# Minibinder design against FabZ

The binder covers the edge of a β-sheet, and the helices and loops beside it, on bacterial 3-hydroxyacyl-[acyl-carrier-protein] dehydratase FabZ. Much of this surface is hydrophobic, with charged side chains scattered across it. All structures and outcomes here are computed, so experiments could show different effects on binding.

Target sequence: MRFWLLDGITSYAPGKFLEGYKQLTLGEEYLAEHFPTFPVMPGVLMLEALVQAGAWLIRLSEDFTHSVVVLRQAKGIKYGNFVQPGERLCVRVDLASAQWPNVMDLVWLKAQGTVNGTQTVSARIGLARYNLADLSSDQAELDAELKKVYRRVLSQLLRRPAAESGKTLGNLRQ

Starting binder, 65 residues: MSYLFSFLLILSTIFYEFGLTEDEMEKFYKEYYKEFDPEVEKNGNDPNFEIDELDVEELVKKARQ

Computed backbone of the complex, before any changes:
Amino acid sequence: MRFWLLDGITSYAPGKFLEGYKQLTLGEEYLAEHFPTFPVMPGVLMLEALVQAGAWLIRLSEDFTHSVVVLRQAKGIKYGNFVQPGERLCVRVDLASAQWPNVMDLVWLKAQGTVNGTQTVSARIGLARYNLADLSSDQAELDAELKKVYRRVLSQLLRRPAAESGKTLGNLRQ
Amino acid sequence: MSYLFSFLLILSTIFYEFGLTEDEMEKFYKEYYKEFDPEVEKNGNDPNFEIDELDVEELVKKARQ
Repeated sequence: MRFWLLDGITSYAPGKFLEGYKQLTLGEEYLAEHFPTFPVMPGVLMLEALVQAGAWLIRLSEDFTHSVVVLRQAKGIKYGNFVQPGERLCVRVDLASAQWPNVMDLVWLKAQGTVNGTQTVSARIGLARYNLADLSSDQAELDAELKKVYRRVLSQLLRRPAAESGKTLGNLRQ
Repeated sequence: MSYLFSFLLILSTIFYEFGLTEDEMEKFYKEYYKEFDPEVEKNGNDPNFEIDELDVEELVKKARQ
């Protein structure tokens, strides 16, 4: 696991949407340089958080069929507010097309980030997905290992309480 | 910057997909980060800015010029 921005997934519906969050802290290495007297989450990393949320929607919607999910296009990217240490960036992505696209097409998503209900970033993002074996046939074992890693990470992201379905069953009654 | 390398790990498969050399990948990163003007973010005076479009294939073309 190289660079996971999301700390949890709070809600989702396969083929439709996903919500998650990033808790910003002073422990983030990039805040030492951005900026020493005014630490704020870089705009490029706010976009990355949206892309990672989109990738989780794709993985959940396709049952981890593809090991690679990457940004290809982003349109209408708007930044409006800072995200500072101690704040939680909440992200949401929604399928922007009428139906789930063919594998050869980008998955277009409406994406937004908020802090305490105030929007900090929005964009439309187009994500591609494929397997490394599609590029070089000897990479199928690496594809399988990556998919195992992503399933393991997903289980960690889903351990957080969610309001939507009563997934926090240990101490609560529905 | 070090946080930029962390971000680019998601993009690292571009080496396989487009067959970029190390020099082309360095130029790709420079073109990509131009869209995120660090002078605007560094000053912290105005959090508002917009990027009309990012297109990975166009950035690859620029990196190969």

At the start, binder residues 49 to 56 form backbone hydrogen bonds along the target's edge from Tyr79 to Arg72, while the binder's helices and loops cover the neighboring surface. Each design mutates the working design, meaning the best binder so far, and is compared with it.

Design 1. Phe49 to Tyr alters a strand residue that lies against target Tyr79 and shares a backbone hydrogen bond with it. With Tyr49 installed, the binder is predicted to be superior, and it becomes the working design. The new ring keeps both interactions. Its hydroxyl may suit a partly exposed position, but the contacts do not explain the gain.

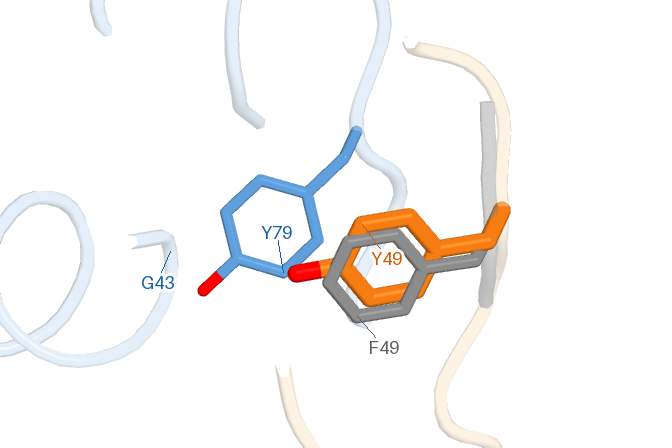
Phe49 to Tyr beside target Gly43 and Tyr79, with the old side chain gray, the new one orange and target residues blue. Dashes in these pictures mark polar contacts in a single prediction; the discussion ignores those that don't recur across predictions.

Design 2. Tyr3 to Arg is paired with Pro47 to Leu. In the working design, Tyr3 has no consistent partner, and Pro47 rests on target Gly80, Asn81 and Phe82. The pair is expected to weaken the complex and is dropped. Arg3 forms salt bridges with target Glu29 and Glu33, but Leu47 retains only Phe82. Losing proline's fit and rigidity may outweigh the new charge pairing.

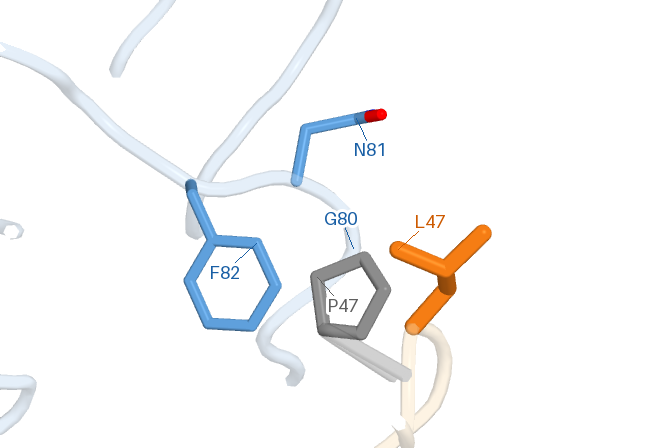
Pro47 to Leu with target Gly80, Asn81 and Phe82.

Design 3. Val40 to Phe enlarges a loop residue that touches target Phe35. This variant loses predicted affinity and is not kept. Phe40 reaches target Phe82 as well, but binder Phe36 loses contact with target Gly43, Val44 and Leu47. The larger ring may disturb how the loop sits.

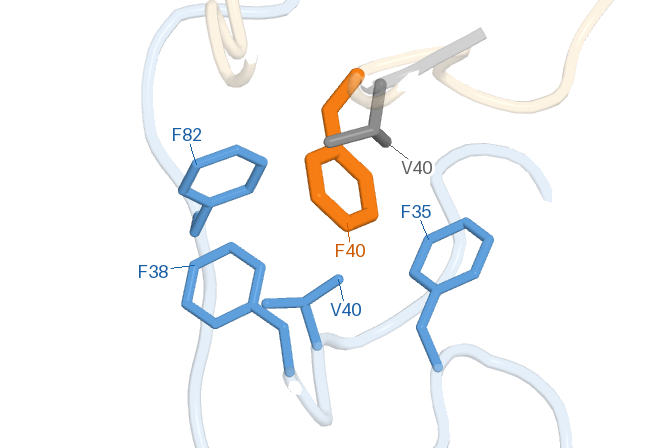
Val40 to Phe with target Phe35, Phe38, Val40 and Phe82.

Design 4. Pro47 to Phe comes with Val56 to Glu. Pro47 covers target Gly80 to Phe82, while Val56 leans on target Arg72 and bonds to its backbone. Checked in silico, the pair looks like a large downgrade and is discarded. The variant cannot be placed reliably on the target, so there are no new contacts to interpret. Altering both ends of the strand segment may unsettle its pairing.

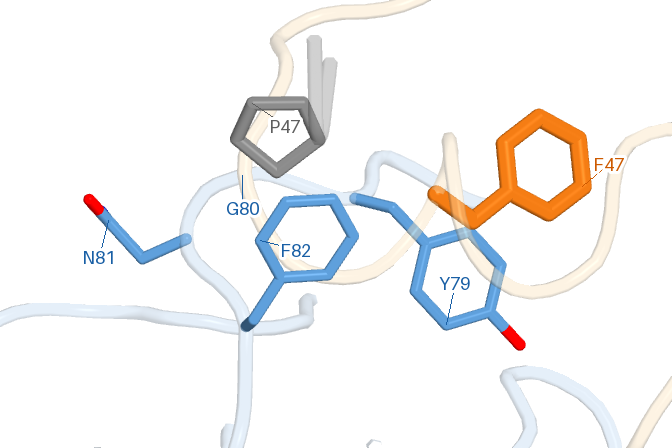
Pro47 to Phe, overlaid on the earlier design's pose, with target Tyr79, Gly80, Asn81 and Phe82.

Design 5. Phe7 to Tyr and Leu9 to Phe replace residues that touch target Tyr30 and Leu45, and target Arg2, respectively. Introduced into the working design, they produce a predicted loss in binding and are not retained. The binder settles differently: Tyr7 hydrogen bonds to target Glu29 but leaves Leu45, and Phe9 meets target Phe3 and Trp4. The added bulk may be accommodated at the expense of the overall fit.

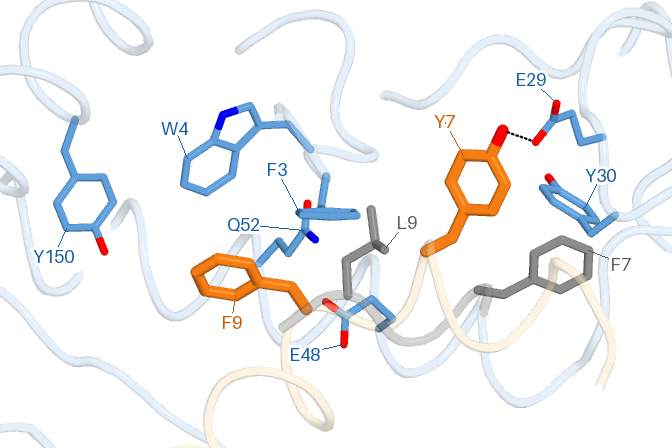
Phe7 to Tyr and Leu9 to Phe with target Phe3, Trp4, Glu29, Tyr30 and Glu48.

Design 6. Phe18 to Gln changes a helix residue that only grazes target Arg72. With Gln18 in place, the binder is predicted to be far inferior, so Phe18 stays. The glutamine finds no lasting partner. So small a contact hardly explains the loss, and the ring may instead support the binder's own fold.

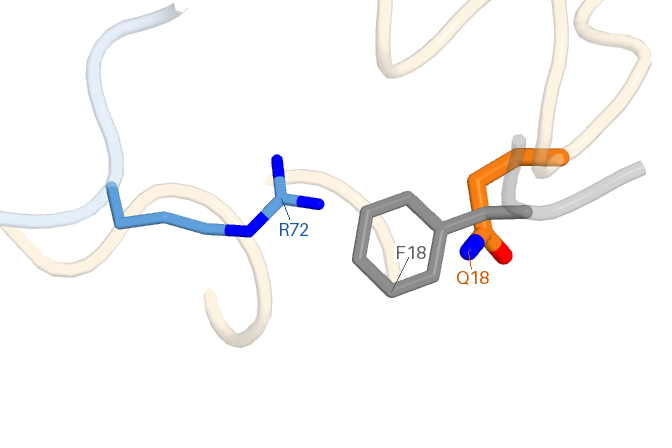
Phe18 to Gln near target Arg72.

Design 7. Thr13 to Phe is combined with Tyr16 to Lys. Thr13 sits on target Val68 and Val70, and Tyr16 has no regular contact. These mutations are expected to strengthen the complex, and both enter the working design. Phe13 spans target Val68, Leu132 and Leu146, while Lys16 brushes target Leu132 and Gln139. Fuller coverage of a hydrophobic patch is a plausible cause, though neither mutation is tested alone.

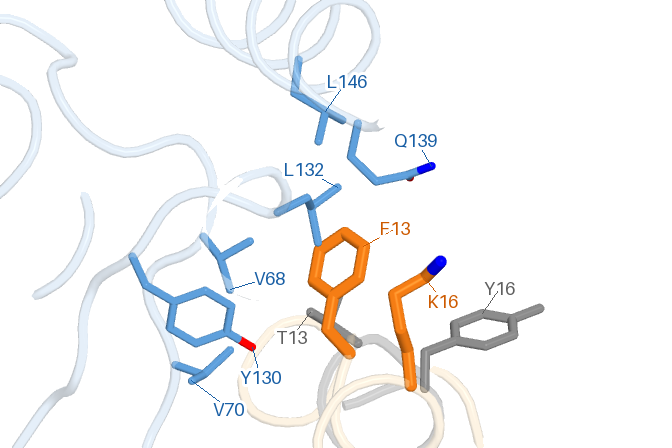
Thr13 to Phe and Tyr16 to Lys with target Val68, Val70, Leu132, Gln139 and Leu146.

Design 8. Tyr3 to His accompanies Leu8 to Arg. Tyr3 still lacks a consistent partner, and Leu8 lies against target Glu48. The variant roughly keeps its predicted affinity, and the working design stands. His3 picks up target Tyr30, while Arg8 makes no lasting contact, not even a salt bridge with Glu48. The gains and losses may cancel.

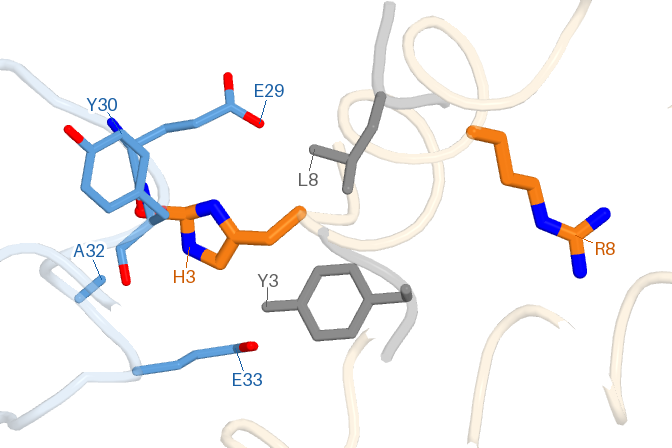
Tyr3 to His and Leu8 to Arg, with the old binder overlaid on the new pose, near target Glu29, Tyr30, Ala32 and Glu33.

Design 9. Phe36 to Tyr adds a hydroxyl to a ring nestled among target Gly43, Val44, Leu47 and Tyr79. In the computed comparison it looks like a downgrade, and it is dropped. Tyr36 only skims Val44 and Tyr79. This snug, largely nonpolar pocket probably offers neither room nor a partner for the hydroxyl.

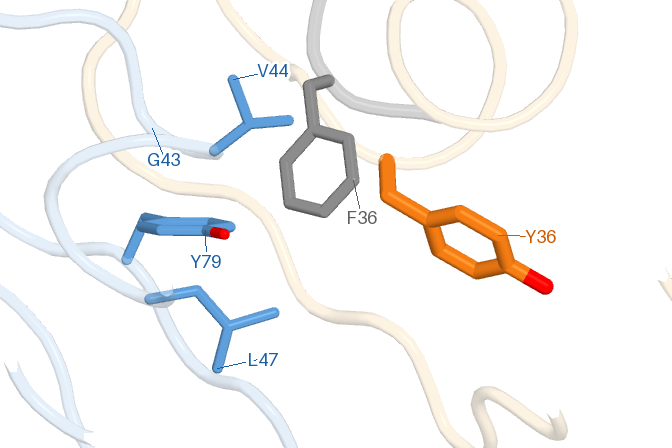
Phe36 to Tyr with target Gly43, Val44, Leu47 and Tyr79.

Design 10. Leu4 to Asn and Glu53 to Leu replace residues that rest on target Tyr30 and Lys75, respectively. Together they produce a large predicted loss in binding, and neither is kept. No dependable bound arrangement emerges. Removing a hydrophobic contact could be responsible, as could removing an acid beside a lysine.

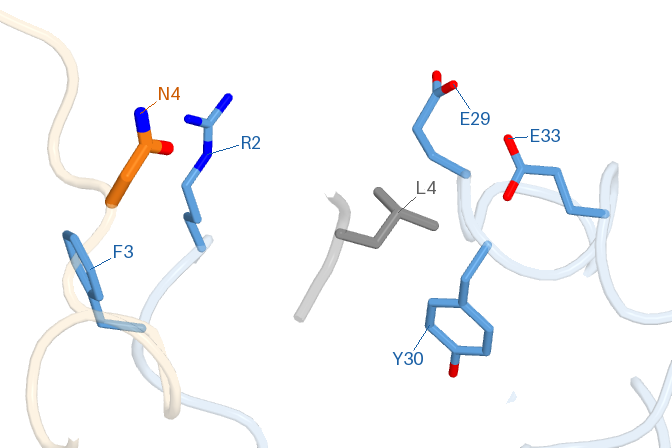
Leu4 to Asn, overlaid on the earlier design's pose, with target Arg2, Phe3, Glu29, Tyr30 and Glu33.

Design 11. Ile10 to Asn is paired with Leu54 to Ile. Ile10 touches target Glu48, Val51 and Leu71, and its backbone hydrogen bonds to Glu48 and Leu71. Leu54 bonds to the backbone of target Ala74 and touches target Ile77. With both installed, the binder is predicted to be superior and becomes the working design. Asn10 lies against target Val70 and Leu71 and hydrogen bonds to the Leu71 backbone, while Ile54 keeps the leucine's contacts. An amide may suit the exposed backbone, and β-branched isoleucine favors strands, so either could contribute.

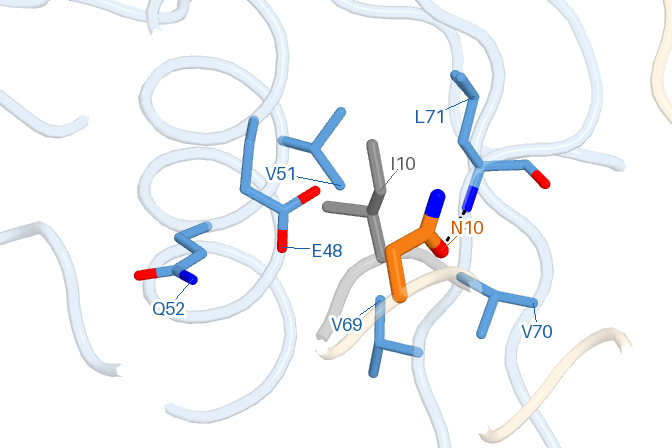
Ile10 to Asn with target Glu48, Val51, Val70 and Leu71.

Design 12. Asn48 to Lys comes with Val56 to Ile. Asn48 lightly touches target Tyr79 and Gly80, and Val56 holds target Arg72 through side chain and backbone. The pair is expected to leave the complex about as strong as before and is not adopted. Lys48 settles on Gly80, and Ile56 adds target Leu71 while keeping Arg72. These extra contacts appear too peripheral to matter.

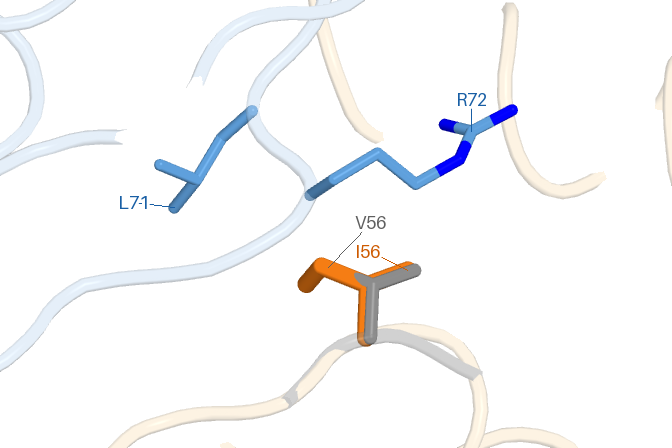
Val56 to Ile with target Leu71 and Arg72.

Design 13. Glu31 to Leu changes a helix residue with no regular target contact. The variant loses predicted affinity and is set aside. Leu31 finds no partner either, while binder Leu4 loses target Pro42 and binder Val40 loses target Phe35. The effect seems indirect, and its cause is unclear.

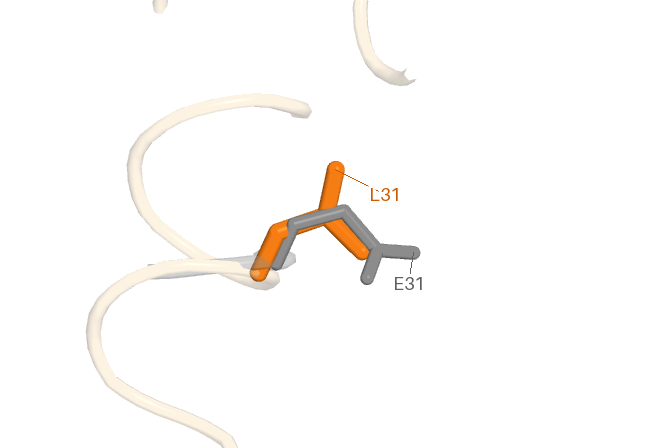
Glu31 to Leu, with no target residue close enough to be drawn.

Design 14. Glu17 to Tyr is combined with Tyr32 to Thr. Glu17 forms a salt bridge with target Arg72, hydrogen bonds to target Tyr130 and touches target Leu135. Tyr32 covers target Val44. Checked in silico, this looks like a major downgrade and is discarded. The binder's placement becomes uncertain, plausibly because it gives up a polar anchor and a hydrophobic contact at once.

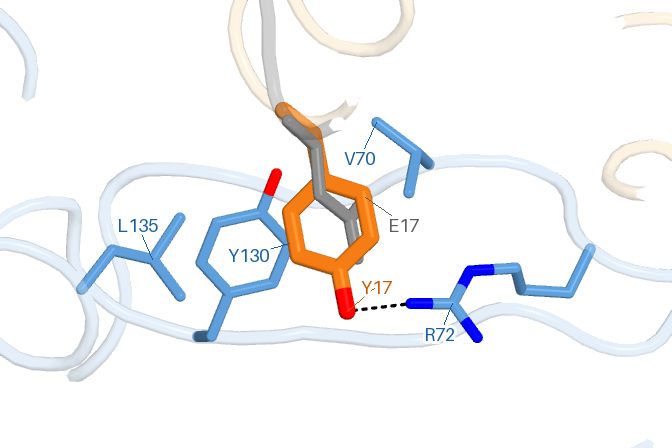
Glu17 to Tyr with target Val70, Arg72, Tyr130 and Leu135.

Design 15. Val40 to Phe is tried with Asp46 to Ser. Val40 now touches target Phe35 and Phe82, and Asp46 grazes Phe82. Introduced into the working design, the pair produces a predicted loss in binding and is dropped. Ser46 still grazes Phe82, but Phe40 has no stable contact, and binder Asp37 loses target His34 and Gly43. A disturbed loop is again a possible cause.

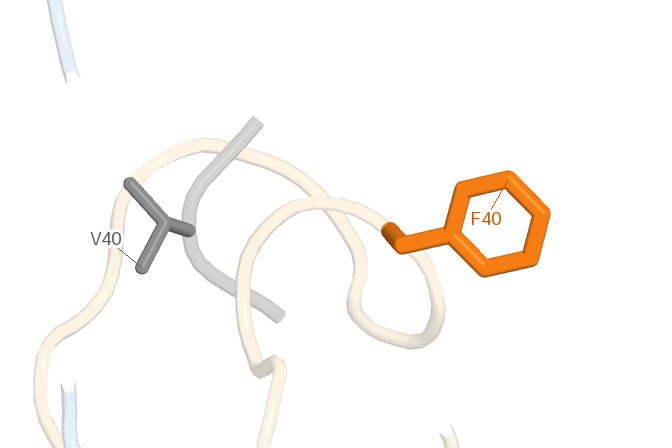
Val40 to Phe, with the old binder overlaid on the new pose and no target residue close enough to be drawn.

Design 16. Ser12 to Glu accompanies Val56 to Ile. Ser12 has no consistent partner, and Val56 sits against target Arg72, bonded to its backbone. With these installed, the binder is predicted to be roughly equivalent, so the working design stands. Glu12 stays unengaged, and Ile56 again adds target Leu71, apparently to little effect.

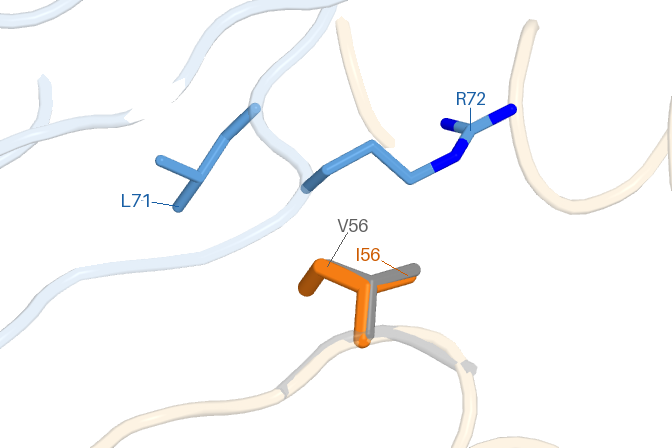
Val56 to Ile beside target Leu71 and Arg72.

Design 17. Val40 to Phe is paired with Asp55 to Tyr. Val40 touches target Phe35 and Phe82, and Asp55 hydrogen bonds to target Gln73. The pair is expected to weaken the complex and is not kept. Phe40 adds target Phe38, but binder Asp37 loses target His34, and Tyr55 meets Gln73 without the hydrogen bond. Every Phe40 variant costs a nearby loop residue some contacts, suggesting that the ring is too bulky here.

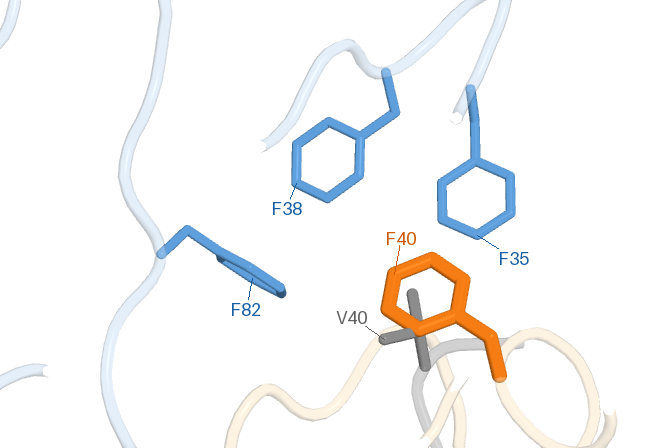
Val40 to Phe with target Phe35, Phe38 and Phe82.

Design 11 is the best overall, with a confidently modeled interface and far better predicted binding than the start. It carries Ile10 to Asn, Thr13 to Phe, Tyr16 to Lys, Phe49 to Tyr and Leu54 to Ile.

Final binder: MSYLFSFLLNLSFIFKEFGLTEDEMEKFYKEYYKEFDPEVEKNGNDPNYEIDEIDVEELVKKARQ

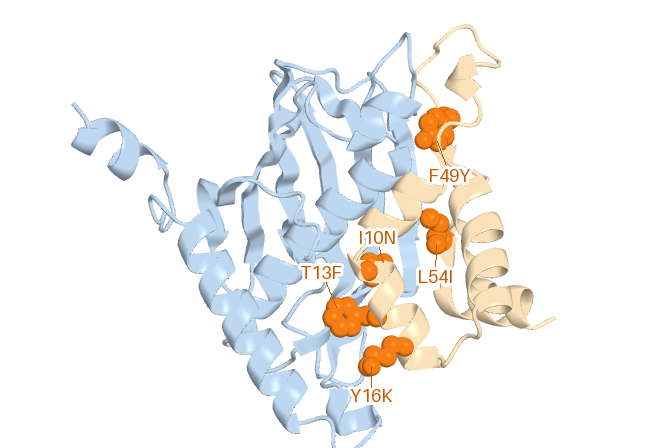
The final complex, with the target pale blue, the binder pale orange and side chains that differ from the start as orange spheres.

The predictions favor a binder that pairs its backbone with the target edge from Arg72 to Tyr79, with tyrosine at binder position 49 and hydrophobic side chains at 51 and 54 over target Ile77. Valine and isoleucine appear to serve equally at 56. On the binder's second helix, they favor an aromatic ring at 13 against target Val68, Val70 and Leu146, an amide at 10 for the target Leu71 backbone, and an acid at 17 for target Arg72 and Tyr130. Each of those three preferences rests on paired mutations.

In the binder's loops, the predictions favor phenylalanine at 36 in the pocket by target Val44 and Leu47, compact valine at 40, and probably proline at 47. They argue against a hydroxyl on the ring at 36, a bulky ring at 40, and replacing binder Phe18 with glutamine or Glu31 with leucine, even though those two residues make little or no contact with the target.